# Antibody Fv variants against a cysteine proteinase inhibitor

Target, a cysteine proteinase inhibitor from Pentapetalae: MAKVGGIKEAGGSANSLEVDNLAKFAVDEHNKKENALLQFGKVVNVKQQVVAGTVYYITLEAKDGDQKKVYEAKVWVKPWLDFKEVQEFKPIA

Starting Fv, numbered sequentially along each chain: VH: QVQLQESGAGLVKPSETLSLTCGVAGGSIRKKPWSWIRQPPGKGLEWIGEILDNGKAGYNPSLKSRVTISVDTSKSQFSLKLSSVTAADTAVYYCARLTLMPGGSDVFDYWGQGTLVTVSS VL: DIQMTQSPSILSASVGDRVTITCRASQSIDHLLAWYQQKPGKAPTLVIYDASSLQSGVPSRFSGTESGTEFTLTISSLQPDDFATYYCQQSLDKPITFGQGTKLEIK

Folding the sequences together gives this model.
């Protein structure tokens, strides 16, 4: 079982625009992967793990048809490479 | 399965530039970070740097003044140049793919076989 | 830079032995440690990630633990295929750094 540590609430270290863009990216990648039509709503919460780069755990709302649902996206980012990759996308509510 | 293979000259003269190419097969070179790592004979491993398919690279500070990593996505290759070499740069050079594990570790899941580069007069 | 110090440098053991290799980080790295096995003339291969998680395809006799800045790789019943050099690697911060290695030799 993988151990997860060092995850912290994202205080002032990540700006809201950057996180919104990552959340939109995660929804778009999910739609492509699952052939889905989620409409990004908003970010609810963000946690991050500072590693060689950053892993963001983004809680976000998106509409699935007429229903508003909550998802968690795990996004791996290396800013110096302009690299980002969705590691996991799952519903939580 | 991803397969990596290093190629280039095995002998380089002091003060010249070491140049290697890594070919990537069995998977896409796009959207993943690719690294160069070296190992002097009988010694440990040293991370040199990494590159993404957009051409952006990051380097070990100890080498950054002498190192350039580049990528050619049309050939599915990325390359290493290390300038002004000395005997201390003699090593087996590996290319490798970086991946993130569930708990947040960055690990190298695929490696080339390695190629020895000797710096000698 | 984060320094990784392995001990011992050389470990002699017999088939069937329980062996333990230690890696110490120069600062806290949480669980962000991997172990690699390297046989002569070959590239390293991943054994353990996230300090204690076993890589797919690696035998269950391999395990990893952590305590503070010390990490251990344990092989519970040594097999002939396990004689190799082992490296730890941290991934908390750049540059990525490795331990200097522990050579596991047949007694």
């Amino acid at each position: 079982m993988a151990k997860v540590g060092g995850i912290k609430e994202a205080g002032g270290s990540a700006n809201s625009l950057e996180v919104d863009n990552l959340a939109k990216f995660a929804v778009d990648e999910h739609n492509k992967k699952e052939n889905a039509l989620l409409q990004f709503g908003k970010v609810v919460n963000v946690k991050q793990q500072v590693v060689a780069g950053t892993v963001y755990y983004i809680t976000l709302e998106a509409k699935d048809g007429d229903q508003k649902k909550v998802y968690e996206a795990k996004v791996w980012v290396k800013p110096w490479l302009d690299f980002k990759e969705v590691q996991e996308f799952k519903p939580i509510a | 399965q991803v397969q990596l293979q290093e190629s280039g000259a095995g002998l380089v003269k002091p003060s010249e530039t070491l140049s290697l190419t890594c070919g990537v097969a069995g998977g896409s070179i796009r959207k993943k970070p690719w690294s160069w790592i070296r190992q002097p004979p009988g010694k440990g491993l040293e991370w040199i740097g990494e590159i993404l398919d957009n051409g952006k690279a990051g380097y070990n500070p100890s080498l950054k003044s002498r190192v350039t990593i580049s990528v050619d996505t049309s050939k599915s290759q990325f390359s290493l140049k290390l300038s002004s070499v000395t005997a201390a740069d003699t090593a087996v050079y590996y290319c490798a793919r970086l991946t993130l594990m569930p708990g947040g570790s960055d690990v190298f899941d695929y490696w080339g076989q390695g190629t020895l580069v000797t710096v000698s007069s | 830079d984060i320094q990784m110090t392995q001990s011992p440098s050389i470990l002699s053991a017999s088939v069937g032995d329980r062996v333990t290799i230690t890696c110490r980080a120069s600062q806290s790295i949480d669980h962000l440690l991997a172990w690699y096995q390297q046989k002569p003339g070959k590239a390293p291969t991943l054994v353990i990630y996230d300090a204690s998680s076993l890589q797919s395809g690696v035998p269950s006799r391999f395990s990893g633990t952590e305590s503070g800045t010390e990490f251990t790789l344990t092989i519970s019943s040594l097999q002939p295929d396990d004689f190799a050099t082992y490296y730890c690697q941290q991934s908390l911060d750049k540059p990525i750094t490795f331990g200097q290695g522990t050579k596991l030799e047949i007694k």

None of these antibodies was made or assayed; all structures and binding effects are predictions.

## Heavy-chain L98->V

This CDR-H3 mutation was computed to be neutral, so the starting design remained the current lead. Valine rested against target W76 as leucine had, suggesting that either aliphatic side chain sufficed. Elsewhere, heavy-chain E50 gained a salt bridge to target K78, while light-chain E66 lost one to target K3.

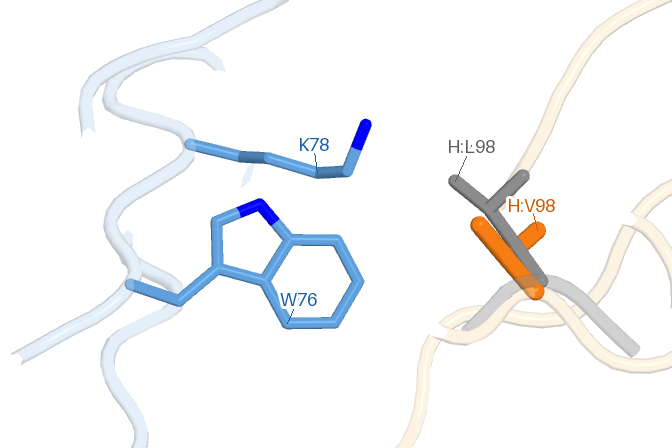
Heavy-chain L98->V, with the old side chain in gray, the new one in orange, and target W76 and K78 in blue. Here and below, any dashes link polar atoms that lie close in one sampled model; the description keeps to bonds found in a majority of the models.

## Heavy-chain L52->M

Methionine at this CDR-H2 position was predicted to destabilize the complex. Leucine had packed against the hydrophobic target residues L81 and F83. The variant could not be placed reliably, but a flexible, unbranched side chain may have fitted that patch less snugly.

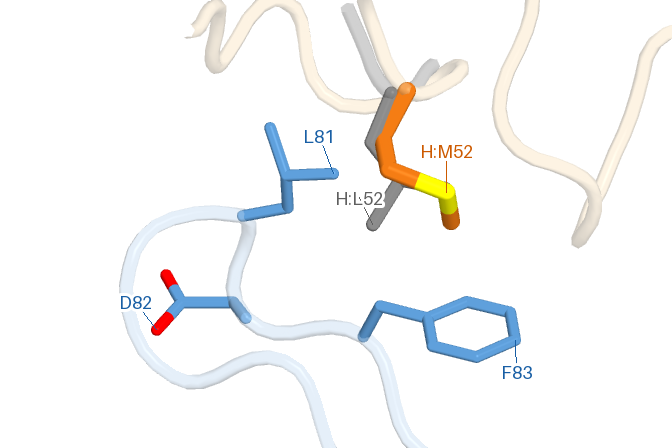
Heavy-chain L52->M beside target L81, D82 and F83.

## Heavy-chain L52->F

Phenylalanine at the same position was also computed to be unfavorable, again with an uncertain binding geometry. Since both replacements were hydrophobic, target L81 and F83 probably favored the particular size and branching of leucine.

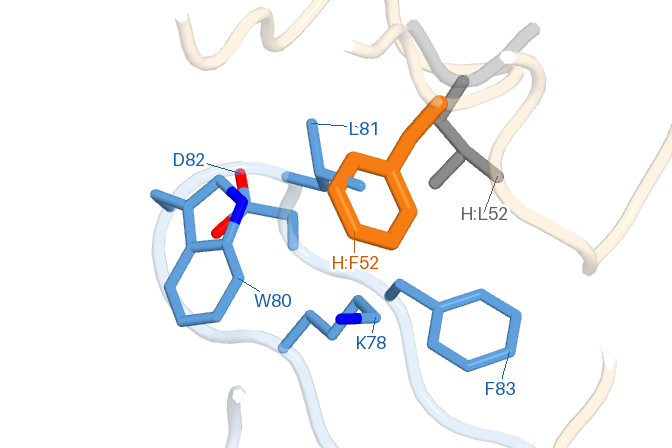
Heavy-chain L52->F, overlaid on the current lead's pose, near target W80, L81 and F83.

## Heavy-chain E50->L

Replacing this CDR-H2 glutamate with leucine was predicted to destabilize the complex. E50 had hydrogen-bonded to target W80 and lain against target L81. No dependable model of the variant emerged, although leucine's inability to accept that hydrogen bond offered a likely explanation.

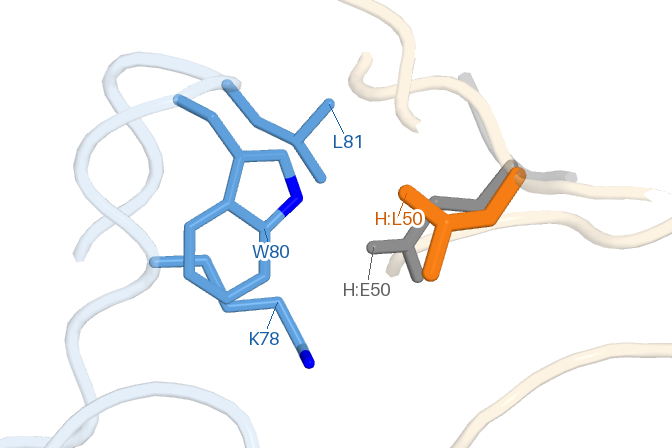
Heavy-chain E50->L, superimposed on the current lead's pose, with target K78, W80 and L81.

## Heavy-chain L100->F

The L100->F mutation in CDR-H3 was computed to be unfavorable. Leucine had nestled among V55, W76 and Q87 on the target's strands. A rigid aromatic ring may have been too bulky there, but the variant's placement was too uncertain to confirm it.

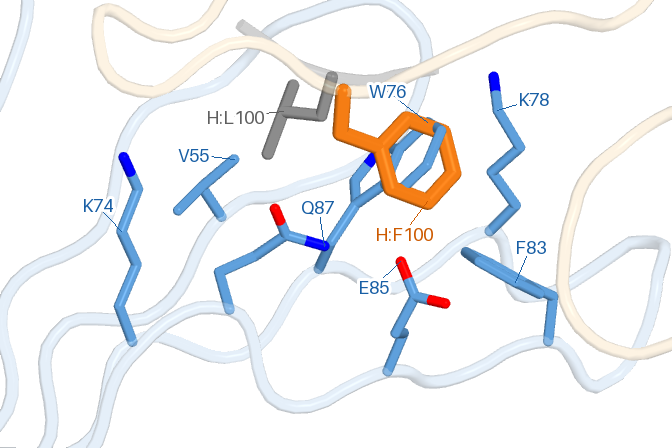
Heavy-chain L100->F, laid onto the current lead's pose, among target residues including V55, W76 and Q87.

## Heavy-chain D106->Q

Glutamine at this CDR-H3 position was predicted to stabilize the complex greatly, and the variant became the current lead. Aspartate had formed a salt bridge with target K78. Glutamine held that lysine through a hydrogen bond, while also bonding to the backbone of target V51 and A52 and packing against target W76. Heavy-chain E50 now supplied a salt bridge to K78.

Glutamine is longer than aspartate and, unlike a carboxylate, can donate hydrogen bonds. That combination probably let it link the target's loop to the neighboring strand, with no need to leave K78's charge unpaired.

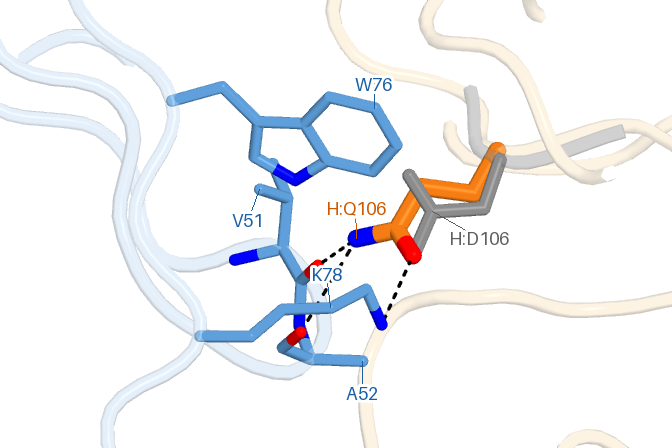
Heavy-chain D106->Q with target V51, A52, W76 and K78.

## Light-chain S91->R

This CDR-L3 mutation was computed to be strongly unfavorable. Serine had shared a backbone-to-backbone hydrogen bond with target A52. Arginine touched A52 without that bond and brought its positive charge close to target K78, while light-chain K94 lost contact with target W80. Repulsion and the lost bond likely outweighed new packing of light-chain L92 and D93 against target V4.

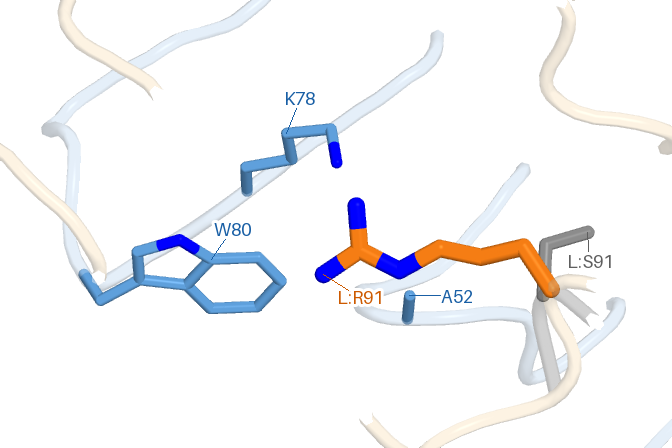
Light-chain S91->R near target A52, K78 and W80.

## Heavy-chain K32->F

In CDR-H1, K32->F was predicted to destabilize the complex. Lysine had formed a salt bridge with target E85, whereas phenylalanine found no consistent partner. Neighboring heavy-chain P33 picked up contacts with target W76 and L81, apparently too little to repay the lost charge pair.

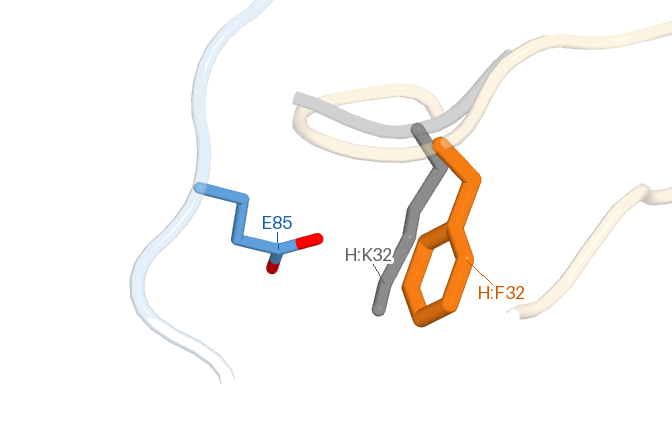
Heavy-chain K32->F and target E85.

## Light-chain K94->I

Isoleucine at this CDR-L3 position was computed to make little difference and was not kept. Both side chains lay against target W80, which suggested that lysine contributed mainly through its hydrocarbon stem and that its charge was dispensable.

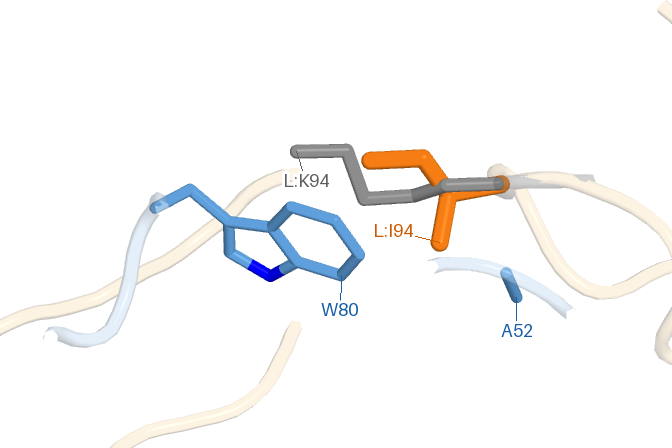
Light-chain K94->I beside target A52 and W80.

## Light-chain K94->E

Reversing the charge with K94->E left predicted stability about the same, and lysine stayed. Glutamate retained the contact with target W80 and added a salt bridge to target K78, while light-chain D30 reached target G5. However, the backbone bond between light-chain S91 and target A52 disappeared, possibly cancelling those gains.

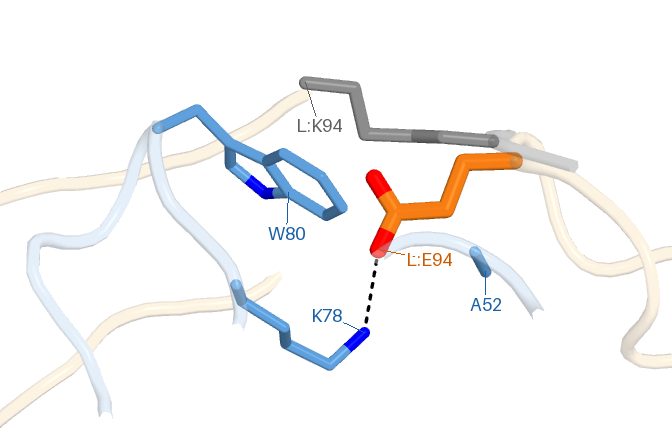
Light-chain K94->E with target A52, K78 and W80.

## Heavy-chain E50->Q

Exchanging this CDR-H2 acid for its amide was predicted to destabilize the complex severely. In the current lead, E50 formed a salt bridge with target K78, hydrogen-bonded to W80 and touched L81. The variant yielded no trustworthy arrangement to inspect. Still, glutamine preserves size and polarity while removing charge, so this result and that of E50->L both pointed to a need for the carboxylate.

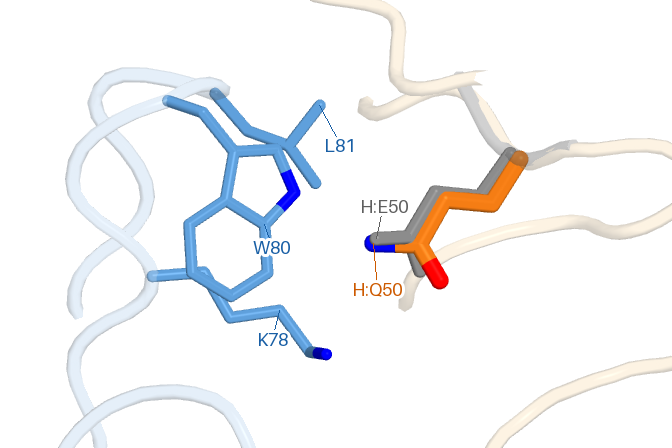
Heavy-chain E50->Q, overlaid on the current lead's pose, near target K78, W80 and L81.

## Light-chain L32->W

Tryptophan at this CDR-L1 position was computed to be highly unfavorable. Leucine had contacted target V51, and the larger ring extended to target G5 and Q49 as well. Yet light-chain S91 lost its backbone bond to target A52. The extra bulk may have pushed the target's loop out of register with CDR-L3.

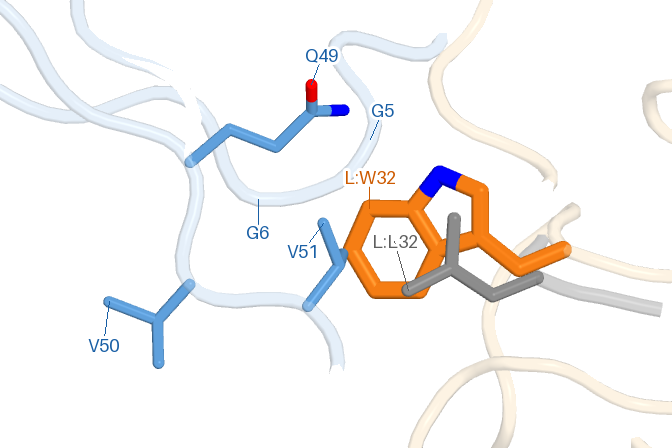
Light-chain L32->W among target residues including G5, Q49 and V51.

## Light-chain L92->K

The L92->K mutation in CDR-L3 was computed to be favorable and joined heavy-chain Q106 in the current lead. Lysine preserved the backbone hydrogen bond to target A52 but gave up leucine's packing against target V50. Elsewhere, heavy-chain E50 gained packing against target K78. These small shifts did not clearly explain the improvement.

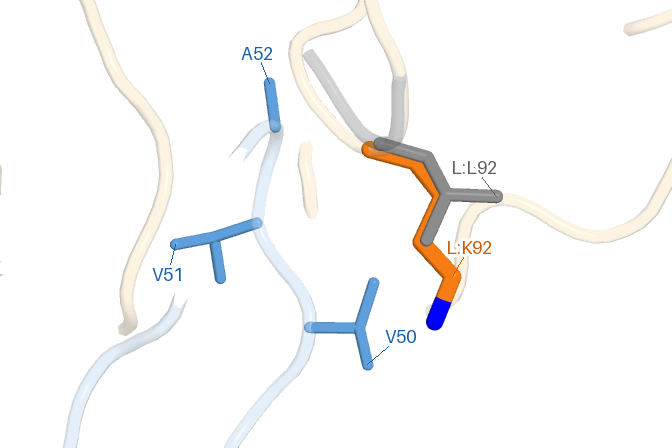
Light-chain L92->K alongside target V50, V51 and A52.

## Heavy-chain G58->N

Asparagine in place of this CDR-H2 glycine was predicted to destabilize the complex sharply. Glycine had only grazed target W80 and L81, and the variant's binding mode was unresolved. There may have been no room for a side chain beneath those helical residues, so sparse contact did not imply free space.

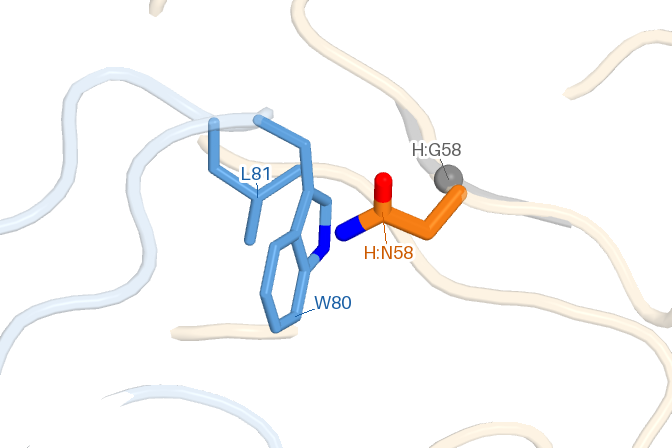
Heavy-chain G58->N, superimposed on the current lead's pose, with target W80 and L81.

## Light-chain K94->E, revisited

Applied to the updated lead, K94->E was again computed to be neutral and was not adopted. Glutamate kept lysine's contact with target W80 and paired with target K78, while heavy-chain P33 lost its contact with K78. With heavy-chain E50 already balancing that charge, another acid perhaps had little to add.

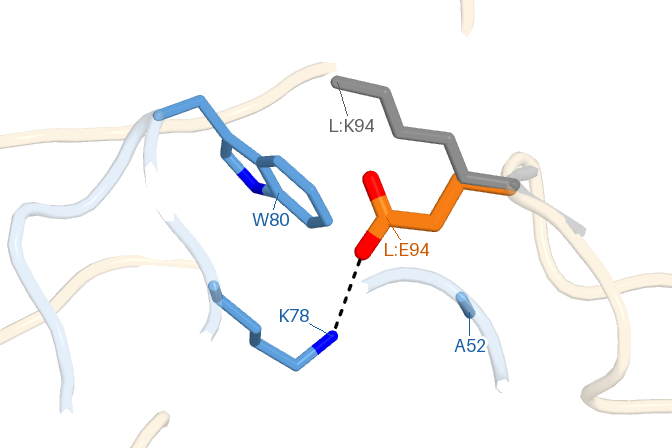
Light-chain K94->E near target A52, K78 and W80.

## Heavy-chain P33->I

This CDR-H1 mutation was predicted neither to stabilize nor to destabilize the complex appreciably, so proline remained. Isoleucine kept proline's contacts with target K78 and F83 and added W76 and L81, and light-chain K92 reached target V50. Meanwhile, heavy-chain K32 lost its salt bridge to target E85, and heavy-chain K56 its packing against target D82. The gains and losses plausibly balanced.

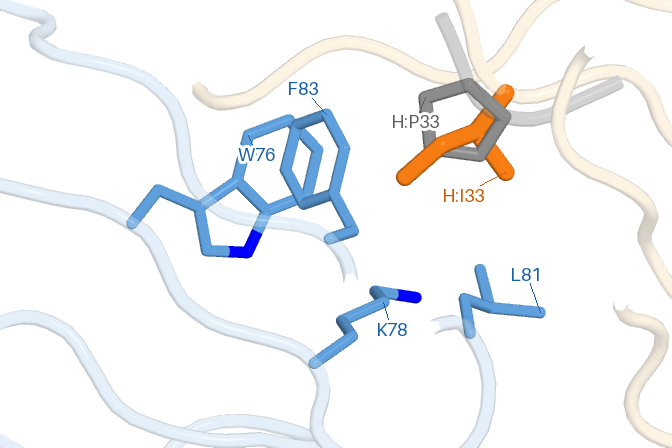
Heavy-chain P33->I with target W76, K78, L81 and F83.

## Heavy-chain K56->G

Removing this CDR-H2 side chain was computed to be unfavorable. Lysine had stretched along target L81 and D82, forming a salt bridge with the latter, whereas glycine scarcely reached L81. Heavy-chain P33 also lost contact with target K78, and light-chain H31 its hydrogen bond to target G5. The loss of both lysine's packing and its charge was the simplest explanation.

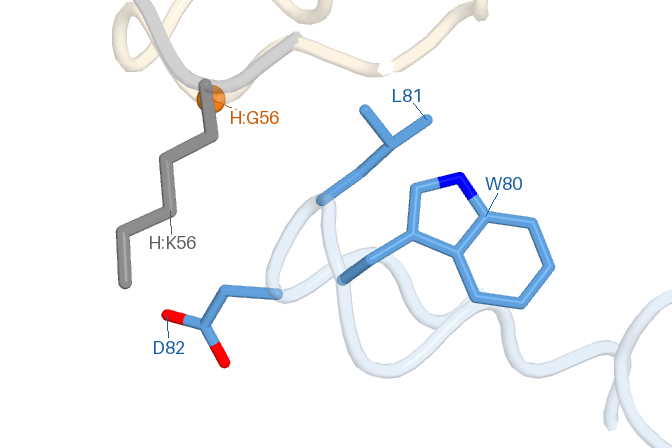
Heavy-chain K56->G beside target W80, L81 and D82.

## Heavy-chain G104->L

Leucine at this CDR-H3 position was predicted to destabilize the complex. Glycine had lightly brushed target Q49 and V51, and leucine packed against Q49 and V55. However, hydrogen bonds were lost between heavy-chain G103 and target Q49, light-chain H31 and target G5, and light-chain S91 and target A52. The added side chain probably reshaped the loop or shifted the target across both chains.

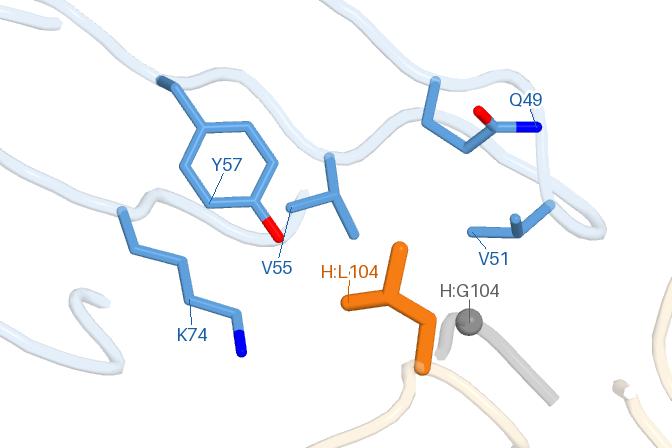
Heavy-chain G104->L among target residues including Q49, V51 and V55.

## The final design: heavy-chain D106->Q with light-chain L92->K

The best design carried these two mutations and was computed to be far more favorable than the start, with moderate confidence in its modelled interface.

Final Fv: VH: QVQLQESGAGLVKPSETLSLTCGVAGGSIRKKPWSWIRQPPGKGLEWIGEILDNGKAGYNPSLKSRVTISVDTSKSQFSLKLSSVTAADTAVYYCARLTLMPGGSQVFDYWGQGTLVTVSS VL: DIQMTQSPSILSASVGDRVTITCRASQSIDHLLAWYQQKPGKAPTLVIYDASSLQSGVPSRFSGTESGTEFTLTISSLQPDDFATYYCQQSKDKPITFGQGTKLEIK

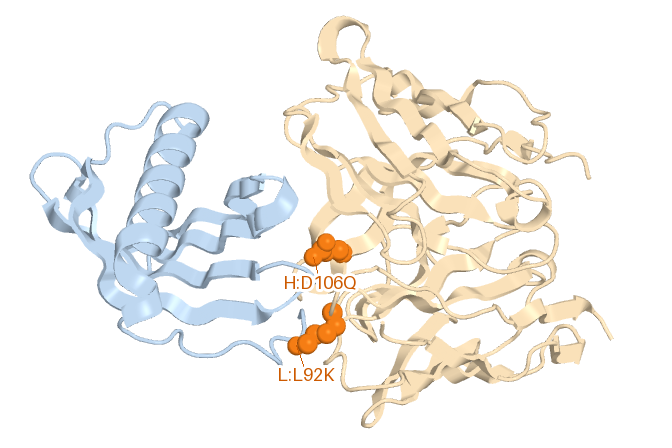
The whole final complex, with the target in pale blue, the binder in pale orange and the side chains that differ from the start as orange spheres.

## What the predictions favored

Around target K78, the predictions favored an acid at heavy-chain 50, which also bonded to target W80, and glutamine at heavy-chain 106, which also reached the backbone of target V51 and A52. Lysines at heavy-chain 32 and 56 suited the target's acidic E85 and D82. For packing, leucine was preferred at heavy-chain 52 against target L81 and F83, at heavy-chain 100 against target V55 and W76, and at light-chain 32 against target V51.

Light-chain 91 and 92 held target A52 through their backbones, with serine and lysine the favored residues. There was more latitude at heavy-chain 33 and 98, which accepted isoleucine and valine respectively, and at light-chain 94, which tolerated basic, aliphatic and acidic side chains.

The predictions argued against neutralizing heavy-chain E50, placing arginine at light-chain 91 near target K78, swapping the three preferred leucines for aromatics, or adding bulk at heavy-chain G58 and G104. Extra packing brought no predicted benefit in the variants where it came at the expense of backbone hydrogen bonds.